Biochemist: The target is the molybdenum cofactor carrier from Gammaproteobacteria: MFKMKRLPIPENSPLTIITGGQTGADRAGLDAAYRLRIPTSGYVPRGCKTENGPDFTLRRYNVVEHDSDKYQPRTVANIQHADVTVILSPKRNSKGTALTLDTCIEFNKPHIILSALDKKDENDALTFFHFFPHRIINIAGNRESVCPGLHVAAGKFLMNTLSMHLKEKGWLKPDITRRAPGHFSFTGD

The starting minibinder is: MKEKDRMSKEEYEIMSGFVLEAVEEKYGKEAAEEYKKALEILYEKLPYEELSSLLIKLYRELK

Predicted starting complex, target first:
């Protein structure tokens, strides 16, 4: 039985993004949250393994290495830890996406799967966030080798969707170091 | 539909609750009661992804 290490989720933050640390959707989730100054974390395989080998740049995102070096145990751990899971999978038939979907249903975790990553999908995600508590959002989806270009596409999608969400929730405030309208950062508090 | 593909009752009640509130606001309480009956039938028949997509779409159309 896996002995669960706790994720370092800020207690006073209304939103934290977690991922499994893989290429593609997972990395896009970490990068987008980081740019918006949303706290990040997530269980990653022991050794910070990705399909491209160990990636120790993941450590800047406050990730926790799972005891296992396999992908499945940390996928399960992230789904169980999060309030909701957002799945960015233009290639819906991948084994990783199937595992994620099956796990979400097994543990009664609200989730949404998005494939086009267009304006309709942005609006669907925002509607989904309206339905459920989502203090901790797990981002999952295809790895880059399964869907080349996904890191860029999912990154743009998440920047748009999360920034609009922060604005709607009032979780942005003007950055006092800026002179132009629309310069905001996640307040967190 | 396989039981493992089914939305939990708790999740369904949360999502359908938002949809039914929107129906009542736009079309009145009698319409909301009719929508509730229809949604309960769909809950029994649709797997998670189809039901979730339907509920999201209905909410957006009603708002």
């Amino acid at each position: 039985m896996f002995k669960m290490k706790r994720l370092p989720i800020p207690e006073n933050s209304p939103l934290t993004i977690i991922t499994g640390g893989q290429t593609g959707a997972d990395r896009a989730g970490l990068d987008a949250a980081y740019r918006l100054r949303i706290p990040t974390s997530g269980y990653v395989p022991r050794g910070c393994k990705t399909e491209n080998g160990p990636d120790f740049t993941l450590r800047r995102y406050n990730v926790v290495e799972h005891d296992s070096d396999k992908y499945q145990p940390r996928t399960v751990a992230n789904i169980q830890h999060a309030d909701v899971t957002v799945i960015l999978s233009p290639k819906r038939n991948s084994k990783g996406t199937a595992l994620t979907l099956d796990t979400c249903i097994e543990f009664n975790k609200p989730h949404i799967i998005l494939s086009a990553l267009d304006k309709k999908d942005e609006n669907d995600a925002l509607t989904f966030f309206h339905f459920f508590p989502h203090r901790i959002i797990n981002i999952a989806g295809n790895r880059e080798s399964v869907c080349p270009g996904l890191h860029v596409a999912a990154g743009k999608f998440l920047m748009n969707t999360l920034s609009m969400h922060l604005k709607e929730k009032g979780w942005l405030k003007p950055d006092i170091t800026r002179r132009a309208p629309g310069h905001f950062s996640f307040t967190g508090d | 539909m396989k039981e493992k593909d089914r939305m939990s009752k708790e999740e369904y009640e949360i999502m359908s609750g938002f949809v039914l509130e929107a129906v009542e606001e736009k079309y009145g309480k009698e319409a909301a009661e009719e929508y509730k009956k229809a949604l309960e039938i769909l809950y029994e028949k649709l797997p998670y992804e189809e039901l979730s997509s339907l509920l999201i779409k209905l909410y957006r159309e009603l708002k």

Structural biologist: All the structures and binding effects we discuss are computed predictions, not measurements.

Biochemist: What does F18H, in the binder's first helix, do?

Structural biologist: Computed binding goes up. Phe18 packs against the target's His130 and Phe131. Histidine keeps a ring against Phe131 and adds a hydrogen bond to its backbone, which phenylalanine's side chain cannot make. That bond probably explains the gain, and this variant becomes the incumbent, the design to beat.

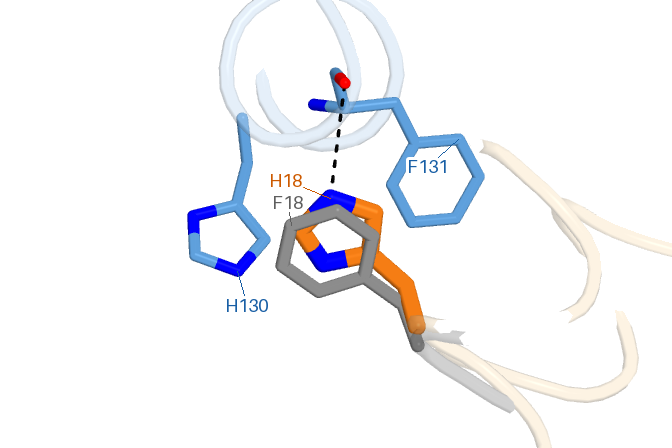
F18H near target His130 and Phe131, with the old side chain gray, the new one orange and target residues blue. Here and below, any dashes link polar atoms that lie close in one sampled model; a bond that most other predictions lack is treated as absent in the text.

Biochemist: And Y48R, in the third helix?

Structural biologist: It scores far below the incumbent in silico. Tyr48 packs on the target's Ile105 and His111, and hydrogen-bonds to both the side chain and backbone of His111. Arginine keeps the His111 contacts but loses Ile105, suggesting that hydrogen bonds alone cannot replace the ring. Elsewhere, binder Glu11 leaves target Pro110, and binder Ser8 switches from packing on target Asn108 to hydrogen-bonding with it.

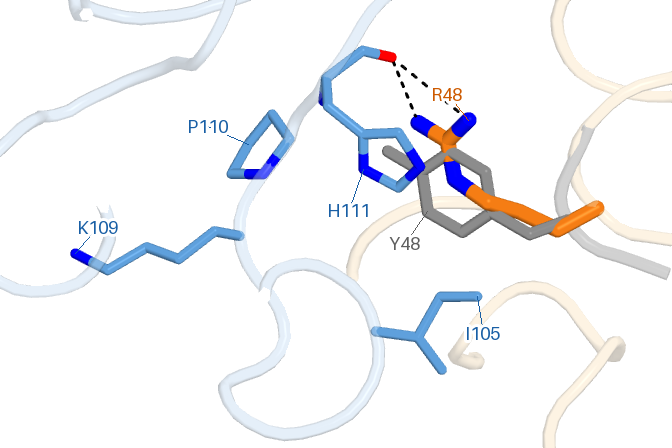
Y48R with target Ile105, Pro110 and His111.

Biochemist: How about S53R, further along that helix?

Structural biologist: Computed binding is essentially unchanged. Ser53 has no lasting contact, whereas arginine packs on target Ile112, hydrogen-bonds to the Ile113 backbone and forms salt bridges with Asp121 and Asp124. It also approaches the target's positive Lys120, and binder Glu49 trades its hydrogen bond with target His111 for contacts with target Arg92 and Ile113. Gains and costs may cancel, and Ser53 stays.

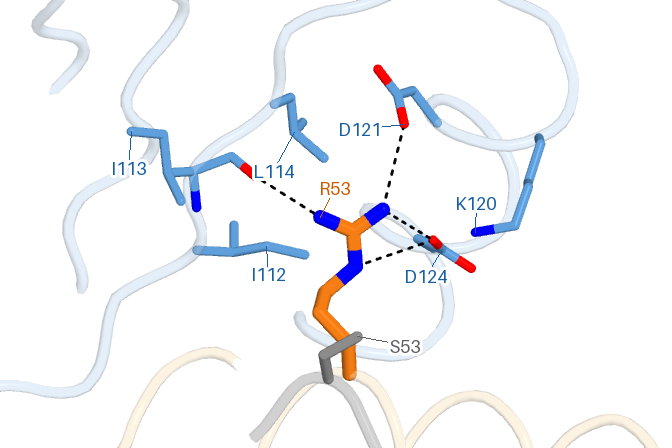
S53R with target Ile112, Ile113, Lys120, Asp121 and Asp124.

Biochemist: What happens with Y48M?

Structural biologist: By the model, it is far less likely to bind, and no reliable pose emerges. Methionine is hydrophobic but flexible, and has neither a ring nor a hydroxyl to reproduce tyrosine's hold on target Ile105 and His111.

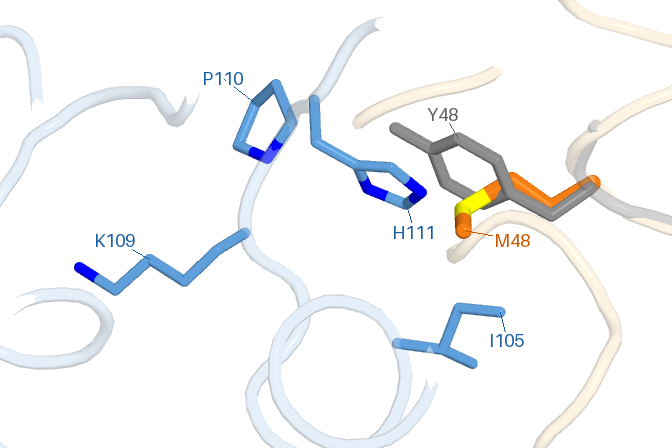
Y48M laid onto the incumbent's pose, with target Ile105 and His111.

Biochemist: What about I56Y, also in the third helix?

Structural biologist: It underperforms badly in silico. Ile56 fits against the target's Asp124, Thr127 and Phe131. Tyrosine instead meets Phe128, Phe131 and Phe132, and the whole binder shifts. Some new contacts form, but binder Ser8, Glu11 and Ile14 lose their packing on target Asn108, Pro110 and Phe132, respectively. The ring seems too bulky for the original fit.

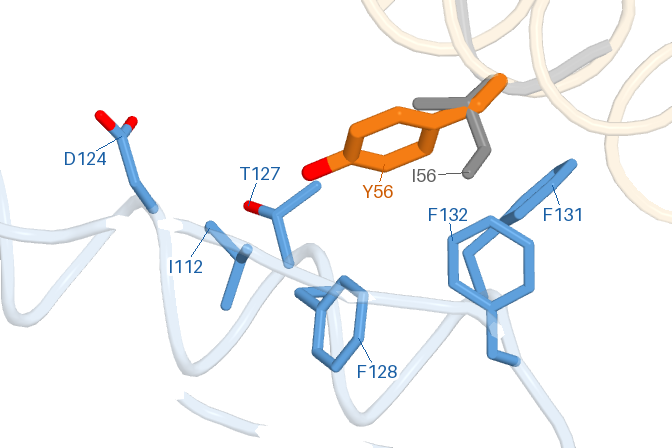
I56Y with the old binder laid onto the new pose, showing target Asp124, Thr127, Phe128, Phe131 and Phe132.

Biochemist: And R60Y, near the binder's C-terminus?

Structural biologist: Computed binding drops sharply. Arg60 lies against target Asn123 and Thr127 and makes a salt bridge with Asp124, despite the like charge of nearby Lys120. Tyrosine only grazes Asn123 and Thr127 and cannot form the bridge. Those losses apparently outweigh any relief from repulsion.

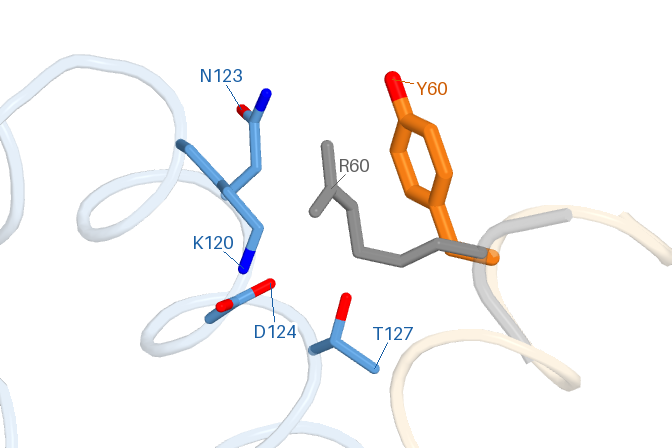
R60Y with target Lys120, Asn123, Asp124 and Thr127.

Biochemist: How does M15E fare, back in the first helix?

Structural biologist: It is expected to hurt severely, and the binder cannot be placed with confidence. Met15 rests on the target's Phe131 and Phe132. Glutamate would bring a charge against those nonpolar rings, probably giving up water with little in return.

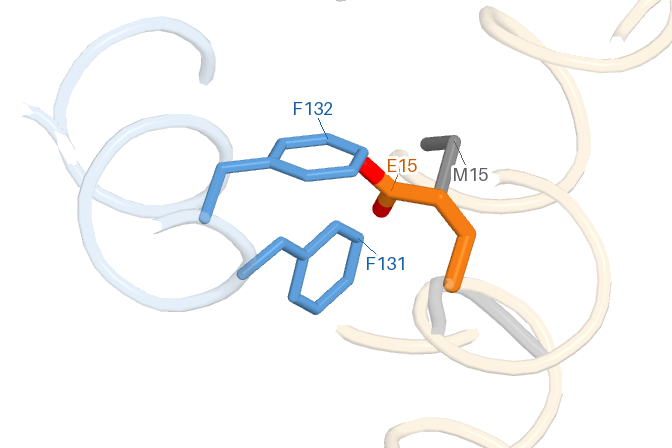
M15E laid onto the incumbent's pose, with target Phe131 and Phe132.

Biochemist: What does Y59S do in the third helix?

Structural biologist: It scores well below the incumbent in the model. Tyr59 spans target Thr127, His130 and Phe131 and hydrogen-bonds to His130. Serine also has a hydroxyl, but is much shorter and touches only Phe131. Although binder Ile56 picks up target Phe128, binder His18 loses its backbone hydrogen bond and Arg60 leaves target Thr127, so the large ring may support its neighbours too.

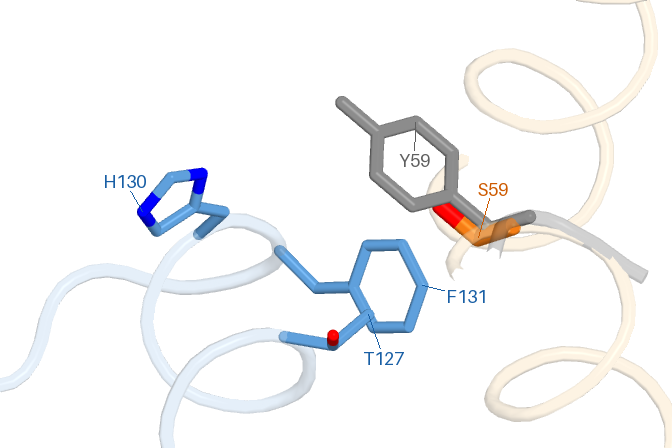
Y59S with target Thr127, His130 and Phe131.

Biochemist: And Y48N?

Structural biologist: Computed binding falls steeply, and the pose is uncertain. Asparagine can make hydrogen bonds, but is probably too short to reach target His111 as tyrosine does while also covering Ile105.

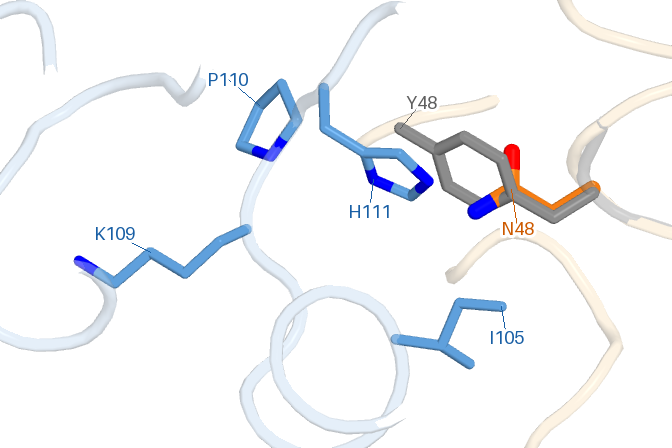
Y48N laid onto the incumbent's pose, with target Ile105 and His111.

Biochemist: What about Y48L?

Structural biologist: That variant is also far less likely to bind, by the model, with no dependable placement. Leucine might suit target Ile105, but its side chain cannot hydrogen-bond to His111. As with methionine, hydrophobicity alone appears insufficient.

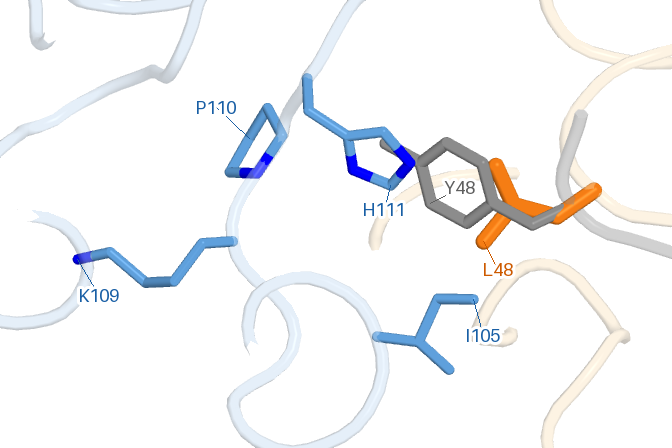
Y48L with target Ile105 and His111.

Biochemist: How does Y59N compare?

Structural biologist: It greatly underperforms the incumbent in silico, and the prediction settles on no clear pose. Like serine, asparagine is polar but lacks the broad face that tyrosine lays across target Thr127, His130 and Phe131, so size and shape probably matter here.

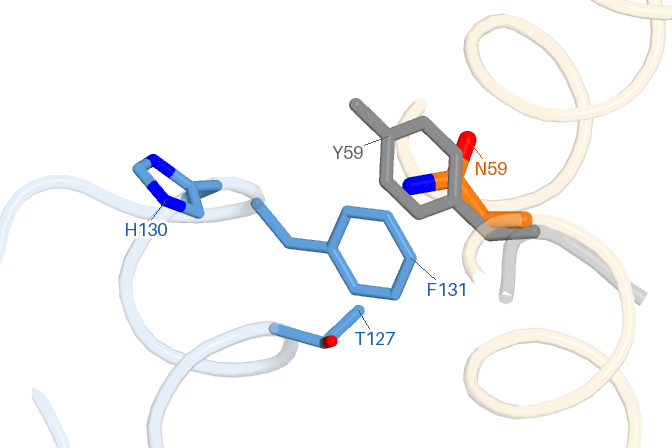
Y59N with target Thr127, His130 and Phe131.

Biochemist: And K57L, in the same helix?

Structural biologist: Computed binding goes down. Lys57 sits near the target's Lys120, so removing its charge might look helpful. But leucine finds no consistent partner, and binder His18 loses its hydrogen bond to the target's Phe131 backbone. The local contacts do not explain that distant change.

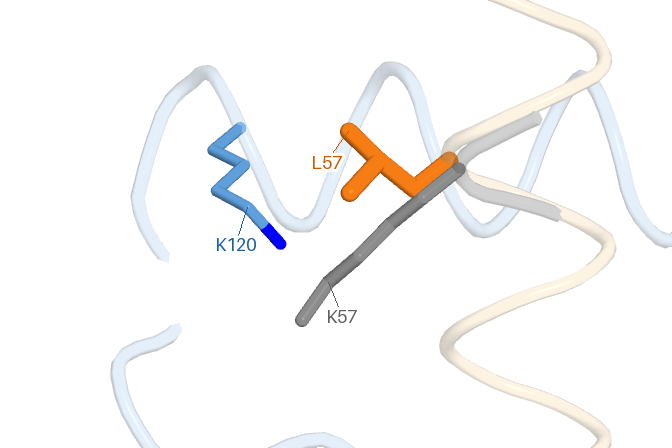
K57L with target Lys120.

Biochemist: What happens with R60H?

Structural biologist: The substitution is expected to hurt a great deal, and it leaves the pose in doubt. Histidine is shorter than arginine and mostly neutral, so it is unlikely to sustain the salt bridge with target Asp124.

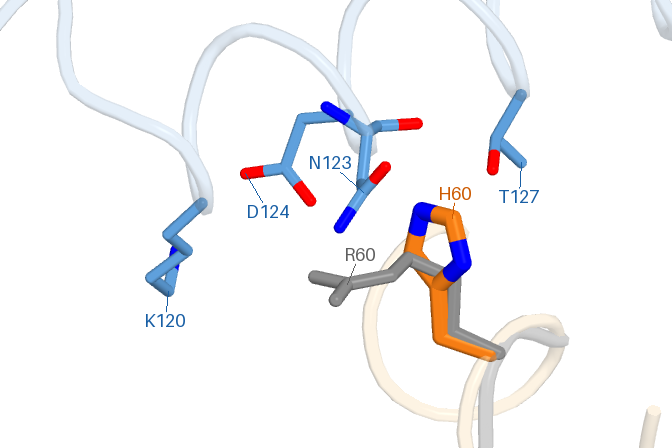
R60H laid onto the incumbent's pose, with target Asn123, Asp124 and Thr127.

Biochemist: And R60N?

Structural biologist: In silico it scores far below the incumbent, again without a trustworthy pose. Asparagine has neither the charge for target Asp124 nor the length to lie along Asn123 and Thr127. With tyrosine and histidine, this points to a need for a long, positive side chain.

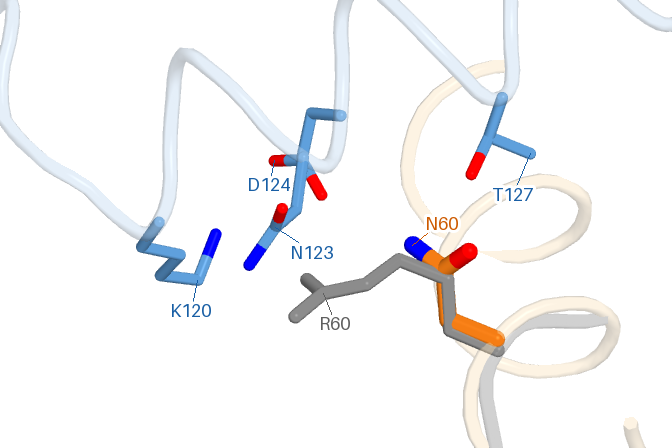
R60N laid onto the incumbent's pose, with target Asn123, Asp124 and Thr127.

Biochemist: What does Y48K give?

Structural biologist: A large fall in computed binding, with no convincing arrangement of the complex. Lysine has length and can donate hydrogen bonds, but like arginine it offers a flexible, charged chain where tyrosine sets a rigid ring against target Ile105 and His111.

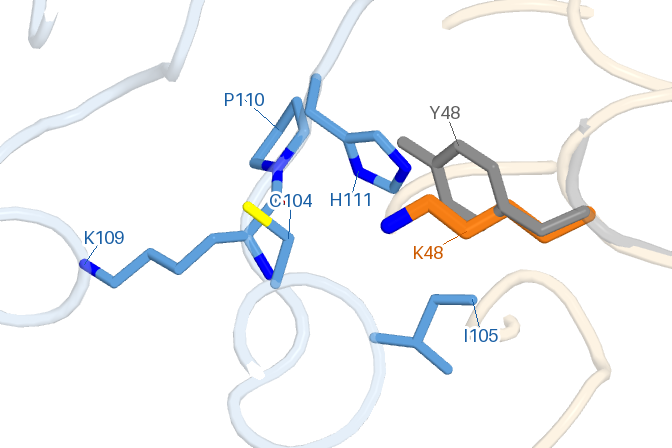
Y48K laid onto the incumbent's pose, with target Ile105, Lys109 and His111.

Biochemist: How about E11Q, in the first helix?

Structural biologist: It outperforms the incumbent in silico and replaces it. Glu11 only packs on target Pro110. Glutamine keeps that contact, adds Phe132, and hydrogen-bonds to the side chain and backbone of Asn108. Binder Ser8 and Glu10 now hydrogen-bond to that asparagine too. The neutral amide can donate as well as accept hydrogen bonds, which probably suits this loop better than a carboxylate.

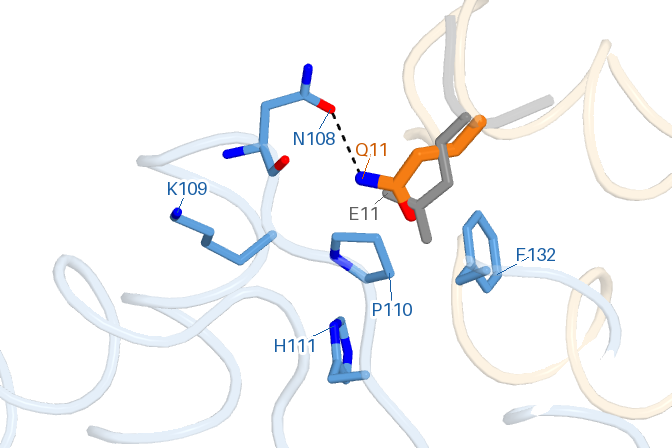
E11Q with target Asn108, Pro110 and Phe132.

Biochemist: Which design is best overall?

Structural biologist: The one carrying F18H and E11Q, which is far more likely to bind than the starting design, by the model, and has a confidently predicted interface. Its sequence is: MKEKDRMSKEQYEIMSGHVLEAVEEKYGKEAAEEYKKALEILYEKLPYEELSSLLIKLYRELK

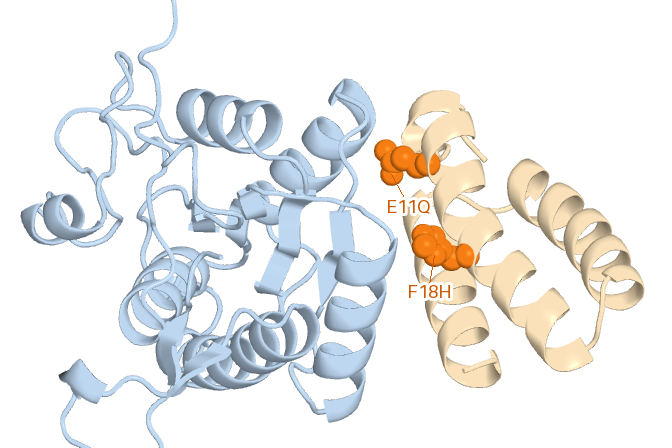
The final complex, with the target pale blue, the binder pale orange and the substituted side chains as orange spheres.

Biochemist: So what does this target want from a binder?

Structural biologist: The predictions favor tyrosines at binder positions 48 and 59, combining ring packing with hydrogen bonds to target His111 and His130, respectively. They favor nonpolar side chains around the target's exposed phenylalanines: Met15 against Phe131 and Phe132, and a compact Ile56 against Phe131. Binder Arg60 supplies the reach and charge for target Asp124. The predicted gains come from similarly sized replacements that keep packing and add hydrogen bonds: His18 to the target's Phe131 backbone, and Gln11 to its Asn108.

They argue against aliphatic, small polar or positive replacements at position 48, small polar ones at 59, a bulky ring at 56, a negative charge at 15 and loss of the charge at 60. Extra contacts, as with S53R, or removal of a like charge, as with K57L, do not by themselves improve predicted binding.